Scientist: The target is a SnoaL-like domain-containing protein from Streptomyces: MELATVLDRLAVDTLVTEYARAVAGGDPEACRPLCVPGAVLDDPVLDVRQENRGRTVPRPEGRDEGPRPYQHLIVNRRVAFERREGEVGDLAVVDADFVTPMRSNGPGRIADTVRGGRYRMRGVRTAEGWRLSEVVAQEVWQGGASVAGPN

The starting binder is a nanobody, numbered sequentially along its chain: QVKLEESGGGSVQTGGSLRLTCAASGRTSDLLLVGWFRQAPGKEREFVSGIVWSIGITGYADSVKGRFTISRDNAKNTVDLQMNSLKPEDTAIYYCAALGLLRSTLRAGAIDYWGQGTQVTVSS

The two are predicted to dock like this:
């Protein structure tokens, strides 16, 4: 196995992991350094769309509008390279499943709902390393139970 | 921040051996690759050997395959380059080098961290 191939695979896989951590942290600015300007982020788990030169539209401050991601699990990752010449402009594609426990803002509560789906991601090699150019959630589903009762 | 310090350079006759050591300190858990580059007089820095920090996979430039061996000591955070069957064309300043997690390249211009360099001289 060629060293350069291993390095590219590990770098792209790290991008996916760091994206998952950014989503779980609830900070829309944490995704920006992972992405190229103008990256397409069409991901309802992130709760923003980013189609115009890397801008994001964050949630209104100080508002609790229901369950938020607690963890974001991106699994069954399949990384492939559409172009790998060792140069700027190389292209990668990632297919993966995701499962996301969601919580209300109540202390000590377990997940209220679970959201899941599939990702199609694209990465591009820049002069500064690999960056995300596209993240699109597909086949999104949601399940869970209401937490009810006086306690 | 990672700091890299080389040792083990020196002079040797053709056919001899030397062992270089690179000690890494600081936030080494953030590294993807640690390795060695060299620069001969009048030439550009070139890749010699590297090891993927997390999983131990190694790679070598064609000019050194079979003669040089890179290894890592996790307990000491060191990377060693055993250089056997040395030739006069191996004469260079040898630099320890490291890449962070999101970078993927063997080009000198894109390396995140460099050591100070250690001279290796192979006489005829």
């Amino acid at each position: 196995m060629e060293l350069a191939t291993v390095l590219d695979r590990l770098a792209v896989d790290t991008l996916v992991t760091e994206y998952a951590r950014a989503v779980a942290g609830g900070d829309p600015e944490a995704c920006r350094p992972l992405c190229v300007p103008g990256a397409v982020l069409d991901d309802p788990v992130l709760d923003v769309r980013q189609e115009n030169r890397g801008r994001t539209v964050p949630r209104p401050e100080g508002r609790d509008e229901g369950p938020r991601p607690y963890q974001h699990l991106i699994v069954n990752r399949r990384v492939a390279f559409e172009r790998r010449e060792g140069e700027v402009g190389d292209l990668a594609v990632v297919d993966a499943d995701f499962v996301t426990p969601m919580r209300s803002n109540g202390p000590g509560r377990i997940a209220d709902t679970v959201r899941g789906g599939r990702y199609r991601m694209r990465g591009v090699r820049t002069a500064e390393g690999w960056r995300l150019s596209e993240v699109v959630a597909q086949e999104v589903w949601q399940g869970g139970a209401s937490v009810a009762g006086p306690n | 921040q990672v700091k890299l310090e080389e040792s083990g350079g020196g002079s040797v006759q053709t056919g001899g051996s030397l062992r270089l050591t690179c000690a890494a300190s600081g936030r080494t858990s953030d590294l993807l690759l640690v390795g060695w580059f060299r620069q001969a007089p009048g030439k550009e820095r070139e890749f010699v050997s590297g090891i993927v920090w997390s999983i131990g996979i190694t790679g070598y430039a064609d000019s050194v395959k079979g003669r040089f061996t890179i290894s890592r000591d996790n307990a000491k955070n060191t990377v060693d380059l055993q250089m056997n069957s040395l030739k006069p064309e191996d004469t260079a300043i040898y630099y320890c080098a490291a890449l962070g997690l999101l970078r993927s390249t063997l080009r000198a211009g894109a390396i995140d961290y460099w050591g100070q360099g250690t001279q290796v001289t192979v006489s005829s």

Colleague: Every structure here, and every gain, loss or tie, is computed rather than measured.

Scientist: The first mutant has threonine in place of Ser104, in the binder's CDR3 loop. The starting design has no reliable placement on the target, so the serine's contacts are unknown. Should it keep, gain or lose binding?

Colleague: It is predicted to lose binding, so the starting design remains the parent, the best so far and the base for the next swap. The mutant cannot be placed reliably either, so no contacts explain the loss.

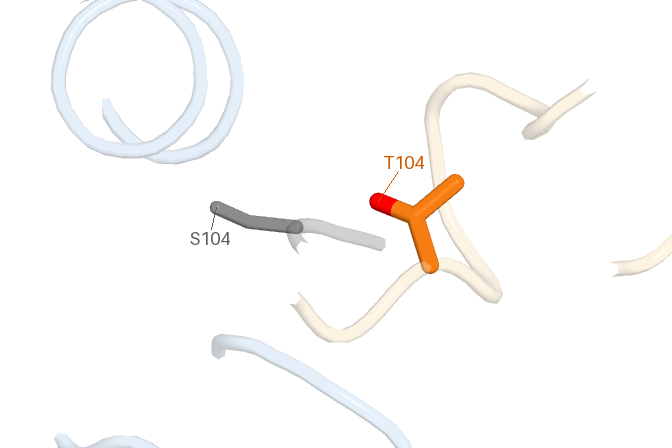
Threonine in place of Ser104, with the old binder laid onto the new pose, the old side chain gray, the new one orange, and no target residue (otherwise blue) near enough to draw. Dashes in these pictures mark polar contacts in a single prediction; the discussion ignores those that don't recur across predictions.

Scientist: Evaluate lysine in place of Arg103 in CDR3, whose contacts are also unknown.

Colleague: Predicted affinity increases, and this becomes the parent. The binder now has a defined position, with Lys103 against the target's loop residues Glu128 and Gly129. Both side chains are positive, so lysine's smaller tip may simply fit better beside that loop.

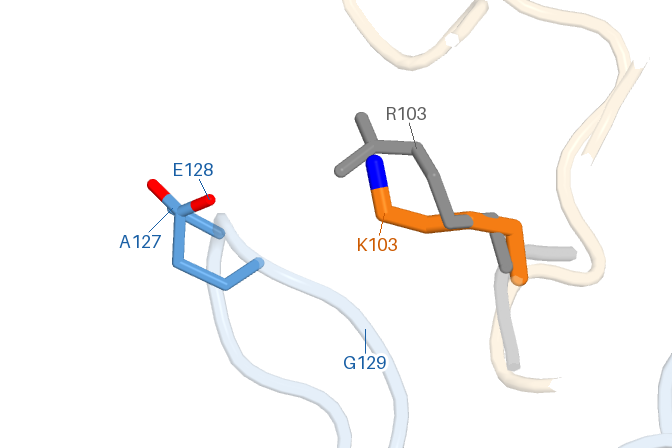
Lysine in place of Arg103, with target residues Ala127, Glu128 and Gly129.

Scientist: Thr58 in CDR2 only grazes the target's Leu3. True or false: valine in its place would favor binding.

Colleague: True, as modelled, and the swap is carried forward. Val58 still only grazes Leu3, while the binder's Thr105 gains a hydrogen bond to the target's Arg125. Trading a hydroxyl for a methyl may help indirectly, but the local contacts do not show how.

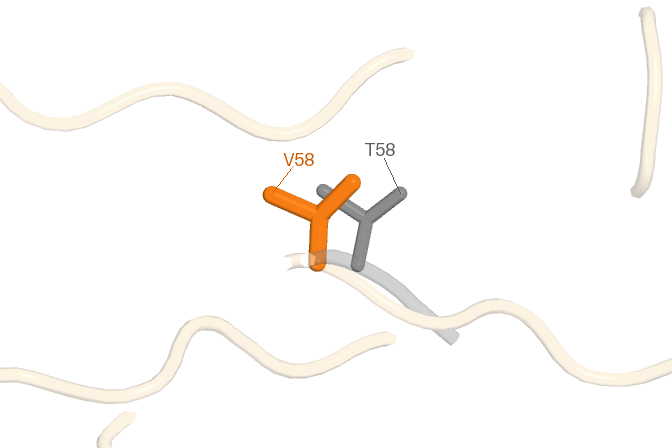
Valine in place of Thr58, with no target residue close enough to show.

Scientist: Leu102 in CDR3 rests on the target's helical Thr14 and Leu15, and shares a backbone-to-backbone hydrogen bond with its Trp130. Where does glycine in place of Leu102 land relative to the parent?

Colleague: Far below it in the predictions, and the binder has no dependable pose. Glycine removes the nonpolar side chain and makes the backbone more flexible, and either could unsettle the loop.

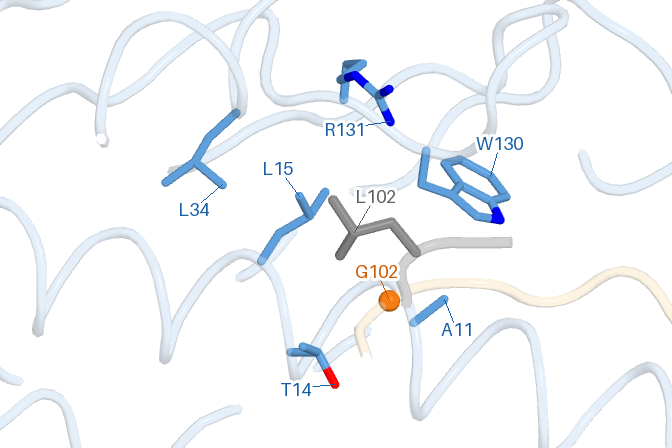
Glycine in place of Leu102, with target residues including Thr14, Leu15 and Trp130.

Scientist: Take phenylalanine in place of that same Leu102, starting from its contacts with Thr14, Leu15 and Trp130. Is binding expected to hold, rise or fall?

Colleague: It is expected to rise, making this the new parent. Phe102 keeps those contacts and also reaches the target's Glu18 and Leu34. The broad aromatic ring probably covers surface that leucine leaves open.

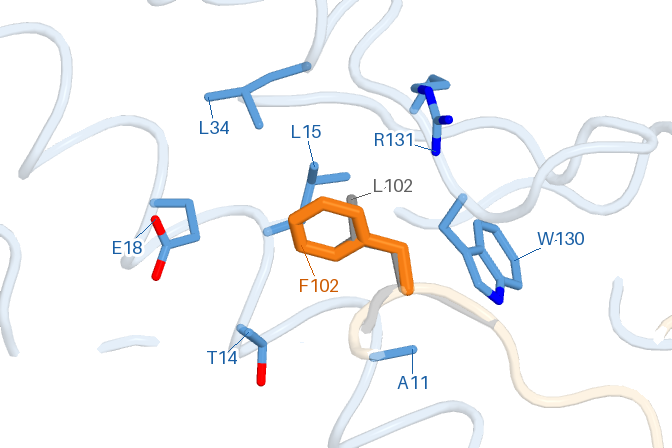
Phenylalanine in place of Leu102, with target residues including Thr14, Leu15, Glu18 and Leu34.

Scientist: The binder's Ser104 now sits against the target's Leu7 and Asp8 and hydrogen-bonds to Asp8, Arg125 and Trp130. What does asparagine in its place do to affinity?

Colleague: Computed affinity drops sharply, so serine stays. The mutant has no convincing binding position. Asparagine can form hydrogen bonds too, but its longer amide probably cannot fit where the small hydroxyl does.

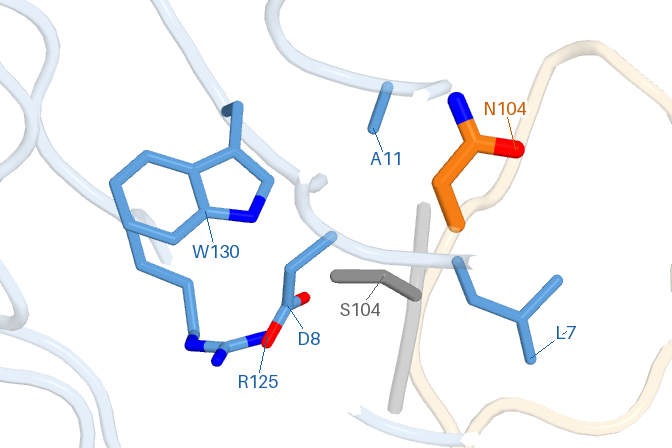
Asparagine in place of Ser104, with target residues including Asp8, Arg125 and Trp130.

Scientist: Leu32 in CDR1 lies against the target's helix at Leu7, Leu10 and Ala11. True or false: tryptophan in place of Leu32 would favor binding.

Colleague: False; it is predicted to disfavor binding strongly. Trp32 keeps Leu10 and Ala11 but loses Leu7. The binder's Leu106 picks up the target's Ala4, while its Leu101 loses the target's Thr14. This suggests that the bulky ring shifts how the binder sits.

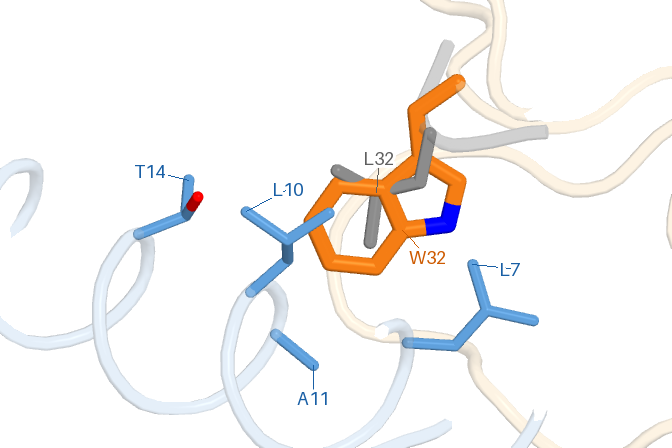
Tryptophan in place of Leu32, with target residues Leu7, Leu10, Ala11 and Thr14.

Scientist: In the parent, Leu101 of CDR3 touches the target's Thr14. Where does the mutant with isoleucine there land?

Colleague: Far below the parent, by prediction. Ile101 still touches Thr14, so the contacts do not explain it. Isoleucine branches nearer the backbone, which might disturb the loop's shape.

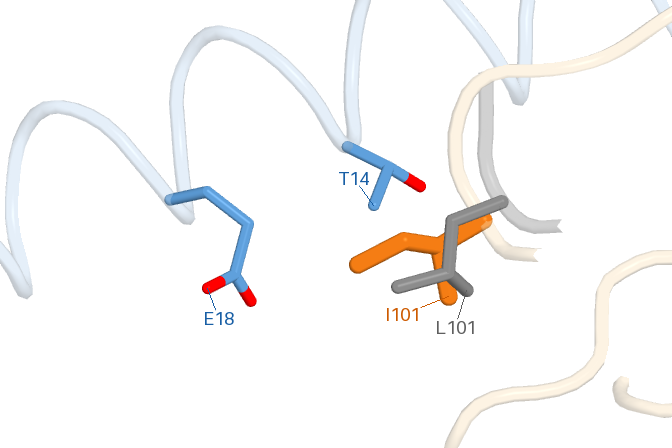
Isoleucine in place of Leu101, with target residues Thr14 and Glu18.

Scientist: Consider alanine in place of Ser104, which bonds to the target's Asp8, Arg125 and Trp130. Does that mutant keep, gain or lose binding?

Colleague: It is expected to lose a great deal, and its placement becomes uncertain. Alanine is small enough but lacks the hydroxyl, which suggests that serine's hydrogen bonds matter as well as its size.

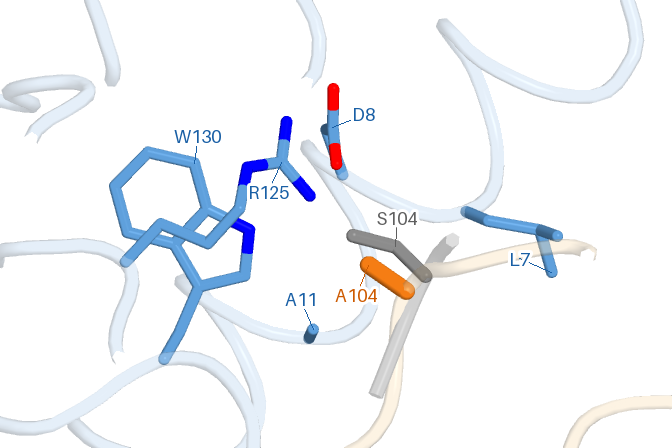
Alanine in place of Ser104, with target residues Leu7, Asp8, Ala11, Arg125 and Trp130.

Scientist: Evaluate tyrosine in place of Phe102, which contacts the target's Thr14, Leu15, Glu18 and Leu34 and bonds to the Trp130 backbone.

Colleague: Modelled affinity decreases, so phenylalanine stays. Tyr102 loses Leu34 while retaining the rest. The added hydroxyl may be unwelcome near that nonpolar side chain, since burying a polar group without a partner is costly.

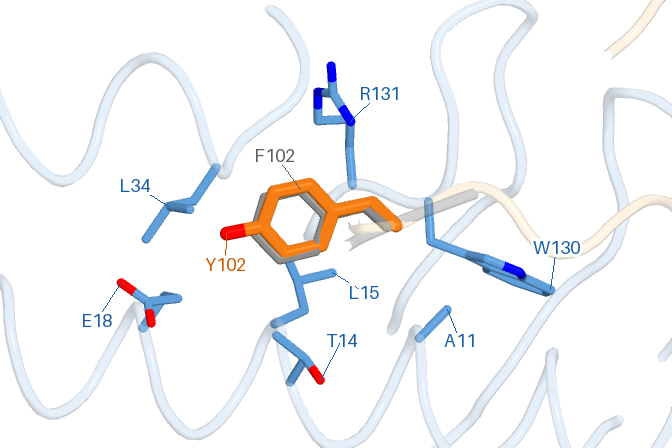
Tyrosine in place of Phe102, with target residues including Thr14, Leu15, Glu18 and Leu34.

Scientist: Ile55 in CDR2 leans on the target's Leu10. True or false: valine in its place would favor binding.

Colleague: False; predicted binding is about the same, and the parent keeps isoleucine. The shorter valine makes no consistent contact with the target, so this touch on Leu10 seems to contribute little.

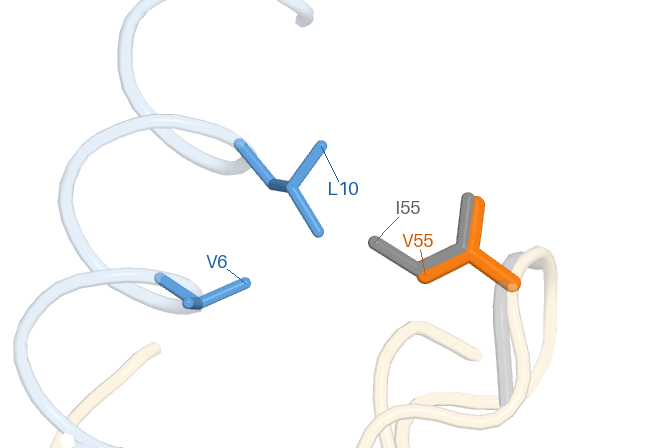
Valine in place of Ile55, with target residues Val6 and Leu10.

Scientist: Where does valine in place of Ser104 land, given the serine's bonds to the target's Asp8, Arg125 and Trp130?

Colleague: It is computed to fall far below the parent, with no trustworthy pose. Valine's side chain cannot make those bonds, and its branching probably crowds the site.

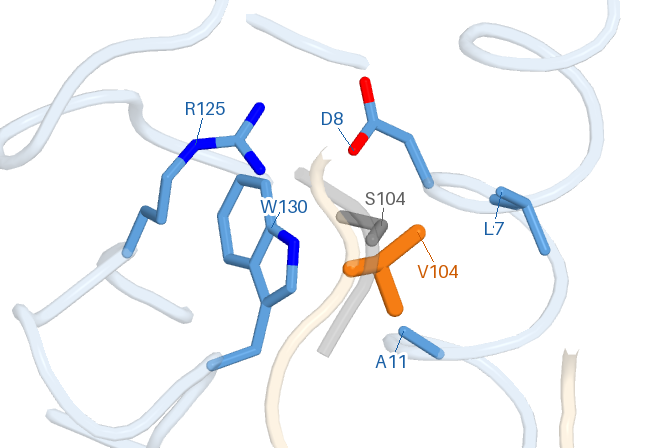
Valine in place of Ser104, laid onto the parent's pose, with target residues including Asp8, Arg125 and Trp130.

Scientist: Gly50 in CDR2 just brushes the target's Leu3. With histidine in its place, is binding kept, gained or lost?

Colleague: A large loss is predicted, and the binder no longer settles into a clear position. There may be no room for a ring here, either against the target or among the binder's own side chains.

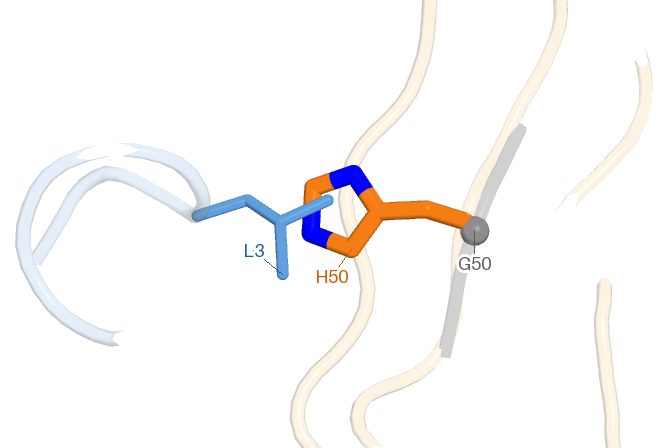
Histidine in place of Gly50, laid onto the parent's pose, with target residue Leu3.

Scientist: Evaluate asparagine in place of Leu32, the CDR1 residue lying on the target's Leu7, Leu10 and Ala11.

Colleague: Predicted affinity increases greatly, and this mutant becomes the parent. Asn32 gives up Leu10 and Ala11 but stays against Leu7 and hydrogen-bonds to its backbone. The binder's Val52 also gains contact with the target's Val6. Even a nonpolar stretch of helix has polar backbone atoms, and a compact amide bonding to them may seat the binder better.

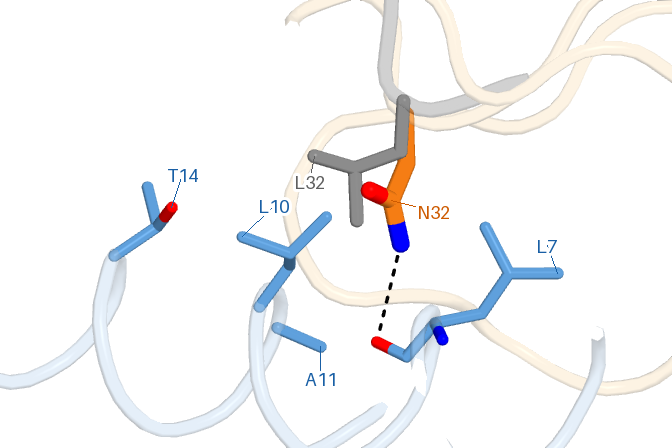
Asparagine in place of Leu32, with target residues Leu7, Leu10, Ala11 and Thr14.

Scientist: Phe102 still covers the target's Thr14, Leu15, Glu18 and Leu34 and bonds to Trp130. True or false: glycine in its place would favor binding.

Colleague: False; modelled binding is far weaker. The backbone bond to Trp130 survives, but all the ring's packing disappears. That bond apparently cannot make up for the missing side chain.

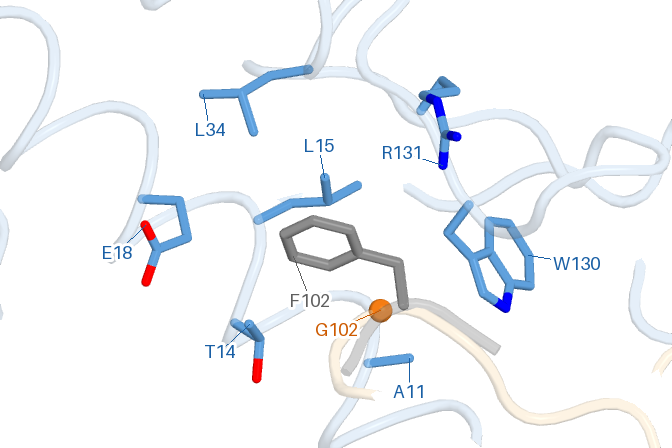
Glycine in place of Phe102, with target residues including Leu15, Glu18, Leu34 and Trp130.

Scientist: Leu33 in CDR1 meets the target's Leu3 and Leu7. Where does methionine in its place land?

Colleague: On par with the parent in the predictions, so leucine stays. Met33 retains Leu7 and loses Leu3. A flexible nonpolar side chain of similar size seems an adequate substitute.

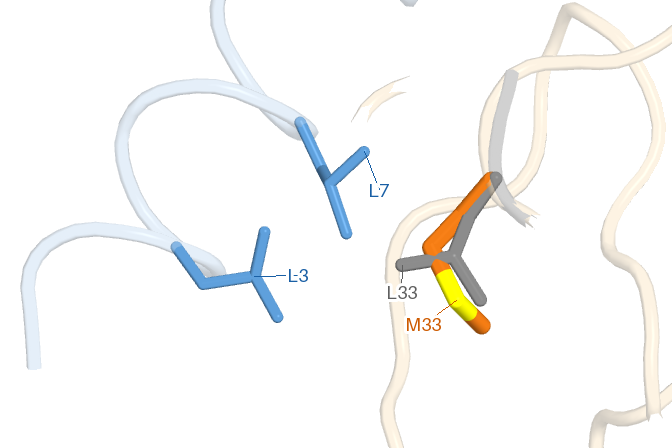
Methionine in place of Leu33, with target residues Leu3 and Leu7.

Scientist: Asn32 touches the target's Leu7 and bonds to its backbone. Should tyrosine in place of Asn32 keep, gain or lose binding?

Colleague: It is expected to lose heavily, and no reliable pose remains. The swap removes the amide and, like tryptophan, brings a ring that is probably too large to sit well against this helix.

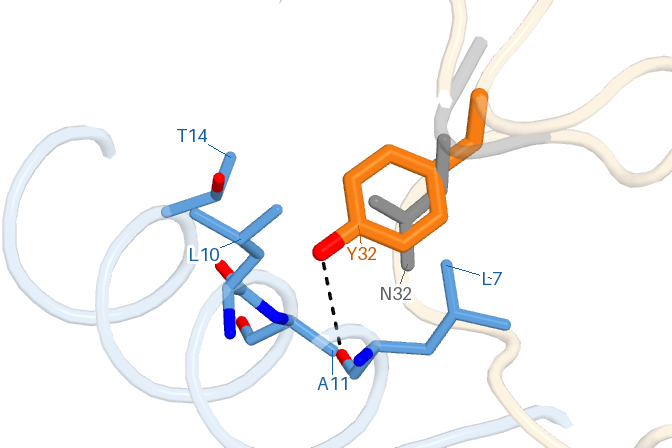
Tyrosine in place of Asn32, with target residues Leu7, Leu10, Ala11 and Thr14.

Scientist: Which design comes out best overall?

Colleague: The current parent, carrying Asn32, Val58, Phe102 and Lys103. It has a confidently modelled interface and is predicted to bind far better than the start: QVKLEESGGGSVQTGGSLRLTCAASGRTSDLNLVGWFRQAPGKEREFVSGIVWSIGIVGYADSVKGRFTISRDNAKNTVDLQMNSLKPEDTAIYYCAALGLFKSTLRAGAIDYWGQGTQVTVSS

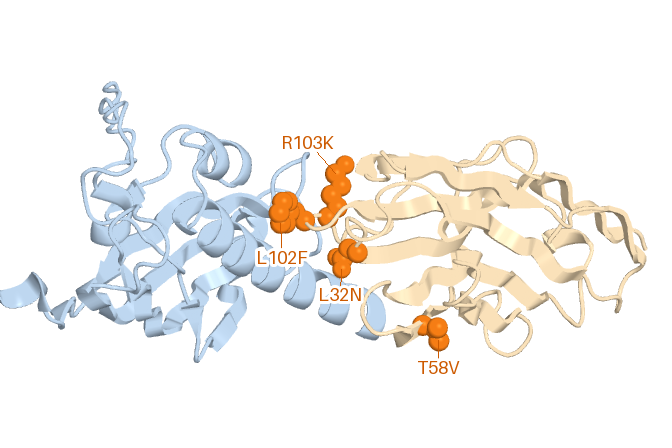
The whole final complex, with the target pale blue, the binder pale orange and the side chains that differ from the start as orange spheres.

Scientist: What does this target want from a binder?

Colleague: The predictions favor a CDR3 that bridges the target's first helix and its stretch from Arg125 to Trp130. Binder position 102 does best with a nonpolar aromatic ring that reaches the target's Leu34. Position 104 calls for serine, whose small hydroxyl suits the target's Asp8, Arg125 and Trp130. Lysine is preferred to arginine at 103, and leucine to isoleucine at 101.

Outside CDR3, they favor a compact amide at 32 that bonds to the target's Leu7 backbone, and valine over threonine at 58, for unclear reasons. The binder's Leu33, Phe47, Val52, Ile57 and Leu106 cover the target's nonpolar Leu3, Val6 and Leu7, while its Thr105 and Arg107 bond to the target's Arg125 and Gly86 backbone, respectively. Of these supporting positions only 33 is tested, and like 55 it tolerates a similar nonpolar residue.

The predictions argue against aromatic rings at 32, histidine at 50, glycine or tyrosine at 102, and replacing Ser104, even with its close relative threonine.